Biochemist: Which surface of the target, a bacterial phosphoheptose isomerase, does this nanobody cover? Here are the sequences, numbered sequentially rather than by an antibody scheme.

Target: MNYQIIKNWEKKIIYVDIDETICNTPSCRNYERAVPNMSNIDKINKLSVNNEIVYWTARGTGSGINWEKVTIEQFENWGVKCQSLKFNKPVYDIFIDDKNVESKLFFNDN

Starting binder: QVQLVESGGGSVQAGGSLRLSCAASGRTSSLKSMAWFRQAPGKERENVAVISLLSGRAYYAESVKGRFTISRDNAKNTVYLQMNSLKPEDTAVYYCAASRKMVGPRFDPEDFAYWGQGTQVTVSS

Structural biologist: It covers the target helix bearing Glu73, Glu76 and Asn77, the following stretch through Lys81, Cys82 and Gln83, and another helix around Ser48. CDR2 meets the first helix, and CDR3 makes most other contacts. All structures and binding changes here are computed, not measured in a lab.

Biochemist: The first step is Ser55Arg/Arg57Tyr, in CDR2. Ser55 hydrogen-bonds to target Glu76, while Arg57 rests against target Glu73 and hydrogen-bonds to Asn77. How does this affect recognition?

Structural biologist: Predicted recognition suffers badly, with no reliable pose. Crowding or lost polar contacts could be responsible, but the mutations can't be separated. The starting design remains the running best.

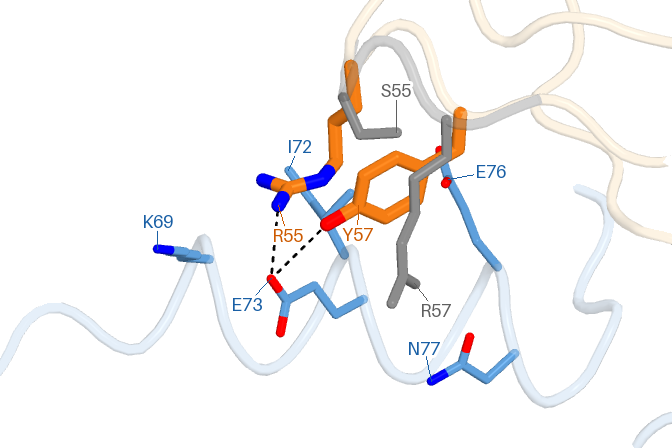
Ser55Arg/Arg57Tyr near target Glu73, Glu76 and Asn77, with old side chains gray, new ones orange and target residues blue. These views use one predicted model apiece and draw its polar contacts as dashes; the text counts only contacts that most of the models share.

Biochemist: Is binding enhanced by Arg57Phe alone, replacing that partner of target Glu73 and Asn77?

Structural biologist: No, predicted binding is diminished. Phenylalanine only grazes target Glu73 and Glu76 and cannot hydrogen-bond to Asn77. This acidic patch probably prefers a positive hydrogen-bond donor, and Arg57 stays.

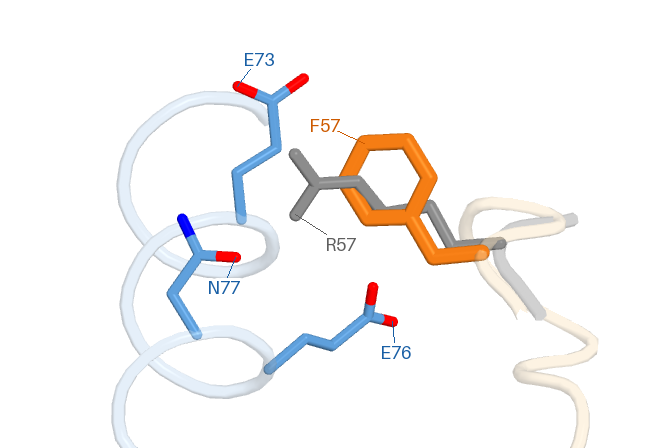
Arg57Phe beside target Glu73, Glu76 and Asn77.

Biochemist: In CDR3, Arg100 just brushes target Cys82 and Gln83. What happens to affinity with Arg100Gln?

Structural biologist: Predicted affinity holds steady. Glutamine is equally peripheral, so the charge seems to matter little. The running best is unchanged.

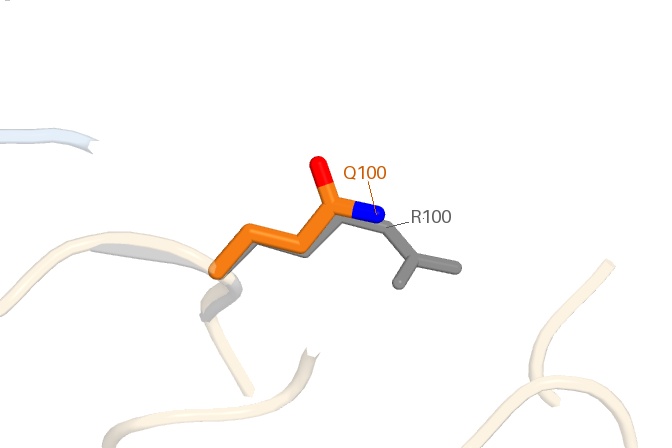
Arg100Gln, with no target residue near enough to draw.

Biochemist: Asp108 in CDR3 forms a salt bridge with target Lys81. What does Asp108Gln do to recognition?

Structural biologist: It looks essentially the same in the prediction, and the mutation isn't kept. The bridge goes, as does binder Tyr59's hydrogen bond to target Glu76. Binder Asp111 also pairs with Lys81, which may cushion the loss.

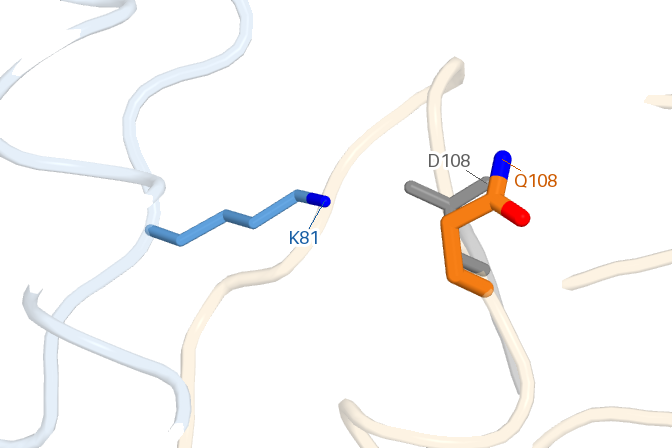
Asp108Gln beside target Lys81.

Biochemist: Does Arg100Phe enhance binding, given arginine's marginal contact with target Cys82 and Gln83?

Structural biologist: No, predicted binding is essentially unaltered. The ring also skims those residues, apparently finding nothing to nestle against. Arg100 remains.

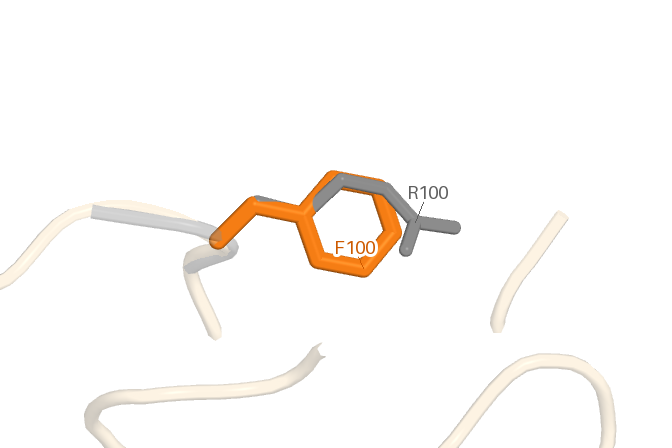
Arg100Phe, with no target residue within drawing range.

Biochemist: Glu110 in CDR3 lightly touches target Val49. Where does affinity go with Glu110Leu?

Structural biologist: It is predicted to hold steady, so the running best stands. Leucine makes no lasting target contact, and binder Asp108 loses its bridge to target Lys81, which again seems dispensable.

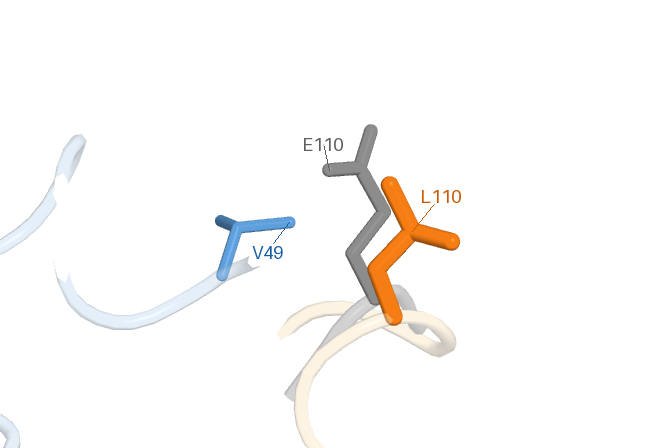
Glu110Leu near target Val49.

Biochemist: Next is Ser55Arg/Lys101Arg. Ser55 hydrogen-bonds to target Glu76. Lys101, in CDR3, hydrogen-bonds to target Ser48's side chain and backbone and lies against Cys82 and Gln83. How does recognition respond?

Structural biologist: Predicted recognition suffers, and neither is kept. Arg55 forms salt bridges with target Glu73 and Glu76 and meets Ile72. Arg101 retains the Ser48 bonds and Cys82 contact but loses Gln83. Either larger side chain may fit less well, despite the added bridges.

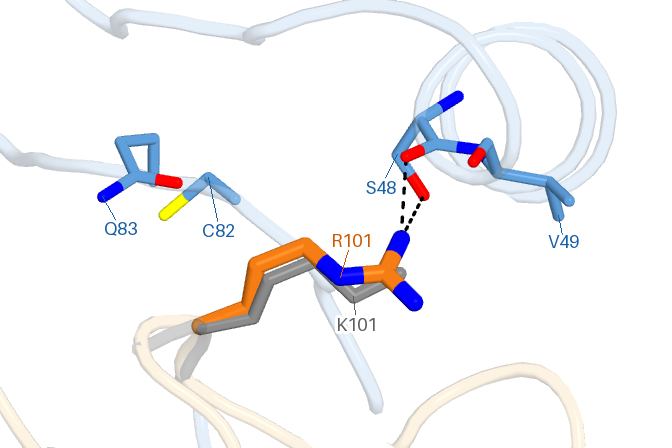
Lys101Arg among target Ser48, Val49, Cys82 and Gln83.

Biochemist: Gly104 in CDR3 grazes target Glu76. Is binding enhanced by Gly104Ile?

Structural biologist: No, predicted binding is greatly diminished, and no convincing pose emerges. The loop may need glycine's flexibility or lack room for a side chain. Glycine stays.

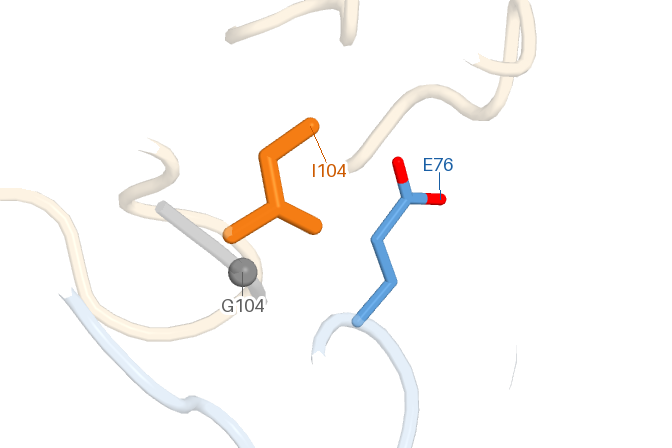
Gly104Ile near target Glu76.

Biochemist: Lys101 holds target Ser48, Cys82 and Gln83. Its neighbour Met102 sits against target Ile72, Phe75 and Cys82, with a backbone hydrogen bond to Cys82. What happens to affinity with Lys101Phe/Met102Leu?

Structural biologist: Predicted affinity falls sharply, without a dependable pose, and both are dropped. Phenylalanine cannot make lysine's side-chain hydrogen bonds, and branched leucine may fit poorly where flexible methionine lies. Either could be responsible.

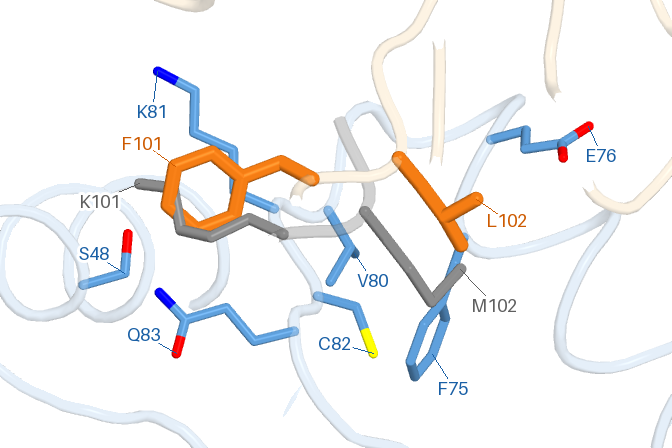
Lys101Phe/Met102Leu near target Ser48, Phe75, Cys82 and Gln83.

Biochemist: Gly56 in CDR2 has no stable target contact, and Val103 in CDR3 brushes target Val80 and Lys81. How does Gly56Asp/Val103Met affect recognition?

Structural biologist: Predicted recognition improves, making this the running best. Asp56 makes no lasting contact either, while Met103 lightly touches target Glu76 as well as Val80 and Lys81. These contacts don't explain the gain, and neither mutation can be credited alone.

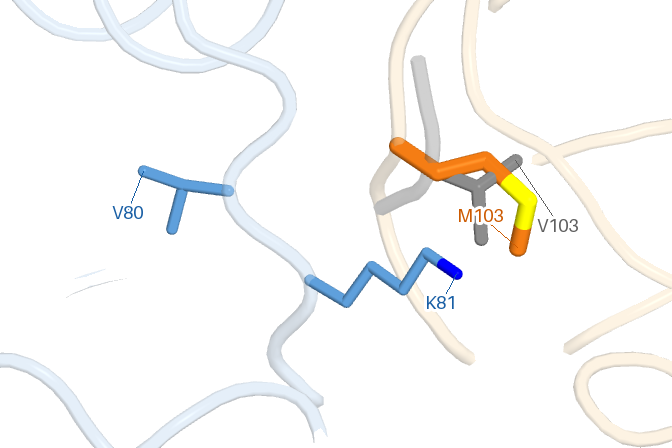
Val103Met beside target Val80 and Lys81.

Biochemist: Tyr59 in CDR2 hydrogen-bonds to target Glu76. Does Tyr59Phe enhance binding?

Structural biologist: Yes, predicted binding is enhanced, and Phe59 joins the running best. The ring now leans on Glu76. That glutamate has other polar partners in CDR2, so ring packing may be worth more than another hydroxyl.

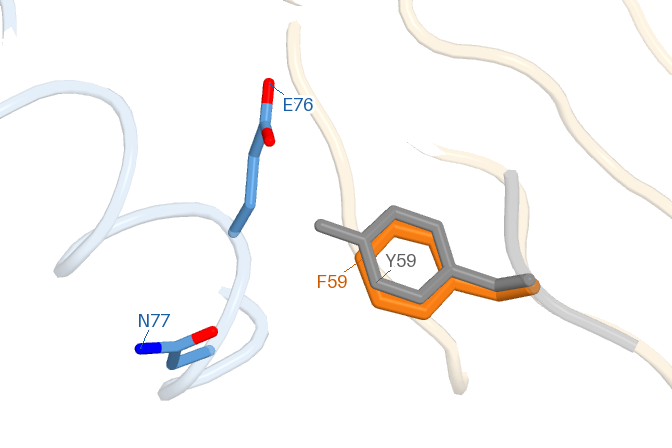
Tyr59Phe beside target Glu76 and Asn77.

Biochemist: Met103 now skims target Glu76, Val80 and Lys81, and Gly104 skims target Glu76, Gly79 and Val80. What happens to affinity with Met103Leu/Gly104Asp?

Structural biologist: Predicted affinity falls steeply, with no trustworthy pose, so neither is retained. Given Gly104Ile, losing glycine is the likelier cause, perhaps aggravated by a negative charge near Glu76, though leucine may contribute.

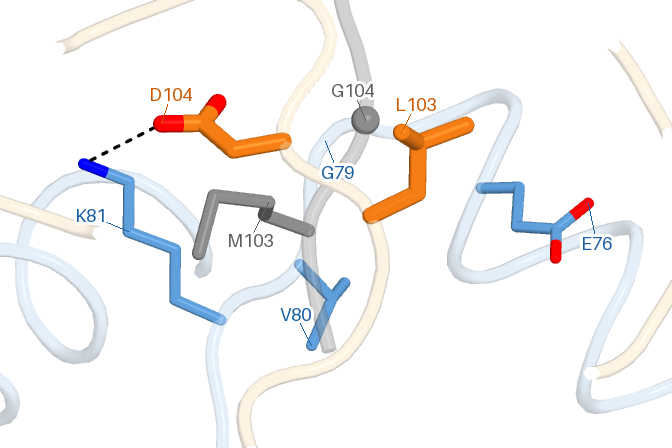
Met103Leu/Gly104Asp near target Glu76, Gly79, Val80 and Lys81.

Biochemist: What about recognition with Arg100Tyr/Met102Ile? Arg100 remains at the fringe of target Cys82 and Gln83, while Met102 contacts Ile72, Phe75 and Cys82.

Structural biologist: Predicted recognition suffers, and the running best stands. Tyr100 stays peripheral. Ile102 keeps its backbone bond and packing with target Cys82 but loses Ile72 and Phe75, and binder Glu110 loses contact with target Val49. Since position 100 tolerates other substitutions, isoleucine's shorter, branched shape is the main suspect.

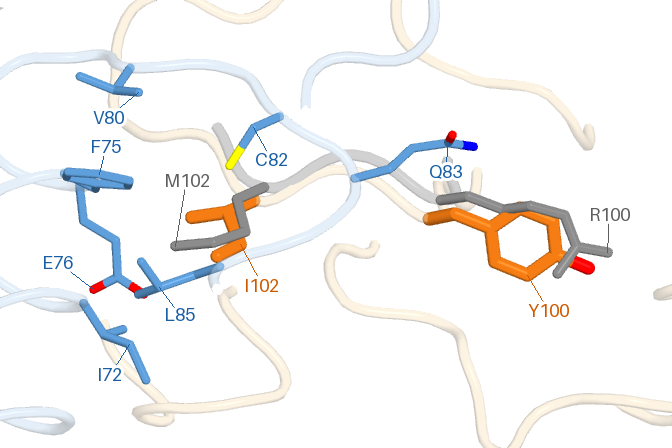
Arg100Tyr/Met102Ile near target Ile72, Phe75, Cys82 and Gln83.

Biochemist: In the running best, CDR3's Arg106 forms a salt bridge with target Asp42 and hydrogen-bonds through its backbone to Lys81. Is binding enhanced by Arg106Gly?

Structural biologist: No, it is predicted to be essentially unaltered, and Arg106 stays. Glycine preserves the backbone bond, and the lost bridge apparently contributes little.

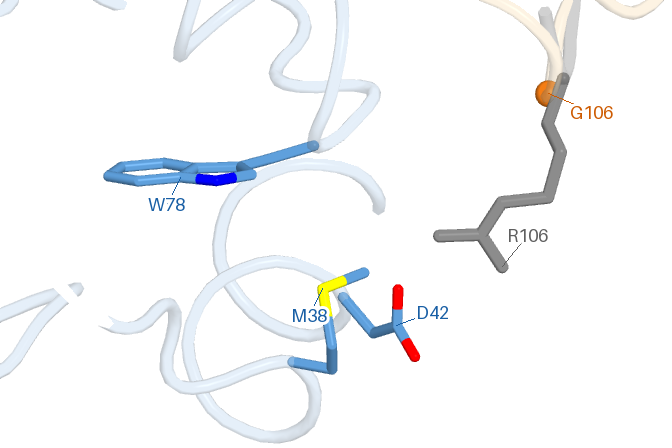
Arg106Gly near target Met38, Asp42 and Trp78.

Biochemist: Arg57 now packs and forms a salt bridge with target Glu76, and hydrogen-bonds to Asn77 and Glu73's backbone. Met102 still meets target Ile72, Phe75 and Cys82. What does Arg57Val/Met102Ser do to affinity?

Structural biologist: Predicted affinity falls heavily, leaving no credible pose, and both are discarded. Valine cannot supply arginine's polar contacts, and serine offers little hydrophobic surface, so both may contribute.

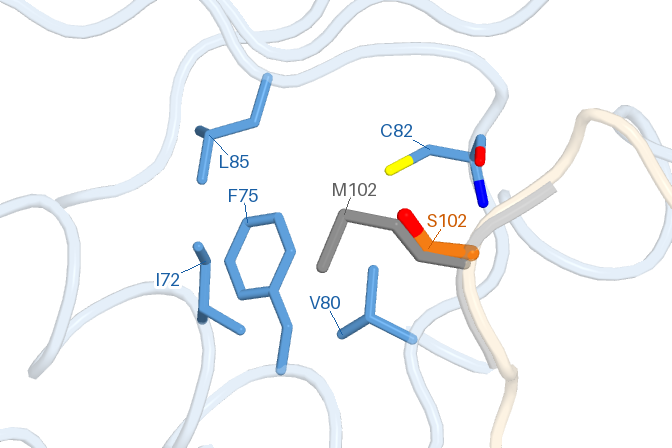
Met102Ser, overlaid on the earlier design's pose, near target Ile72, Phe75 and Cys82.

Biochemist: Pro105 in CDR3 makes only glancing contact with target Glu76. How does Pro105Arg affect recognition?

Structural biologist: Predicted recognition improves, giving a new running best. Arg105 forms a backbone-to-backbone hydrogen bond with target Glu76 and also bonds to the backbones of Asn77 and Trp78. Unlike proline, it has a backbone NH to donate, and its positive side chain probably suits the exposed carbonyls at this helix end.

Neighbouring contacts shift too. Binder Arg57 gains packing against target Glu73, Met102 trades target Phe75 for Leu85, and Arg106 meets target Gly79 while losing its backbone bond to Lys81.

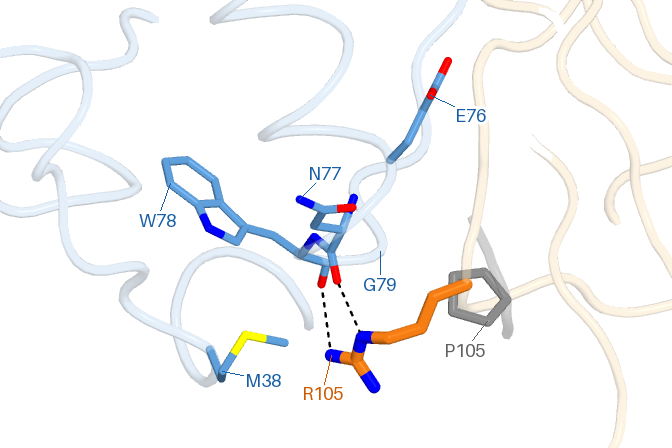
Pro105Arg beside target Glu76, Asn77, Trp78 and Gly79.

Biochemist: Which design is best overall?

Structural biologist: The one carrying Gly56Asp/Tyr59Phe/Val103Met/Pro105Arg. It is predicted to bind far better than the start, with a confidently modelled interface.

Final binder: QVQLVESGGGSVQAGGSLRLSCAASGRTSSLKSMAWFRQAPGKERENVAVISLLSDRAFYAESVKGRFTISRDNAKNTVYLQMNSLKPEDTAVYYCAASRKMMGRRFDPEDFAYWGQGTQVTVSS

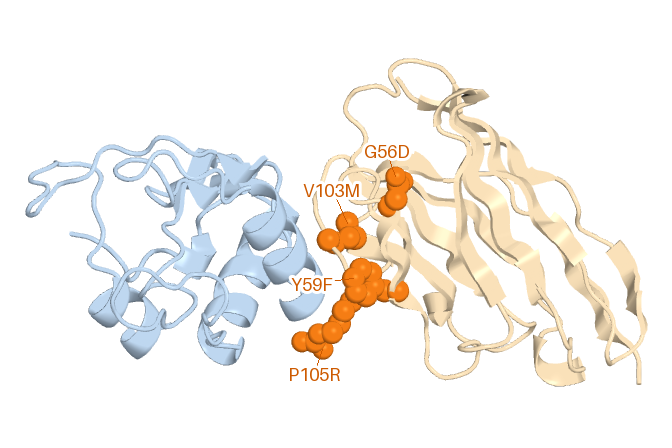
The final complex, with the target pale blue, the binder pale orange and side chains differing from the start as orange spheres.

Biochemist: So what does this target want from a binder?

Structural biologist: The predictions favor surrounding target Glu76 with polar partners and a ring: binder Ser52 and Ser55 for hydrogen bonds, Arg57 for positive charge, and Phe59 for packing. In CDR3, they favor Lys101 reaching target Ser48, flexible, hydrophobic Met102 against target Cys82, glycine at 104, and Arg105 bonding to the helix end. Asp56 and Met103 help as a pair, for unclear reasons.

Binder Lys32's bond to target Gln83 and Asp111's bridge to target Lys81 appear in both the starting and final designs but are untested. Binder positions 100, 106, 108 and 110 tolerate the changes tried, so not every salt bridge matters.

The predictions argue against replacing Gly104 or putting a hydrophobic residue at 57. Variants with arginine at 55, larger residues at 101, or branched or small residues at 102 also fare worse, though those mutations only appear in pairs.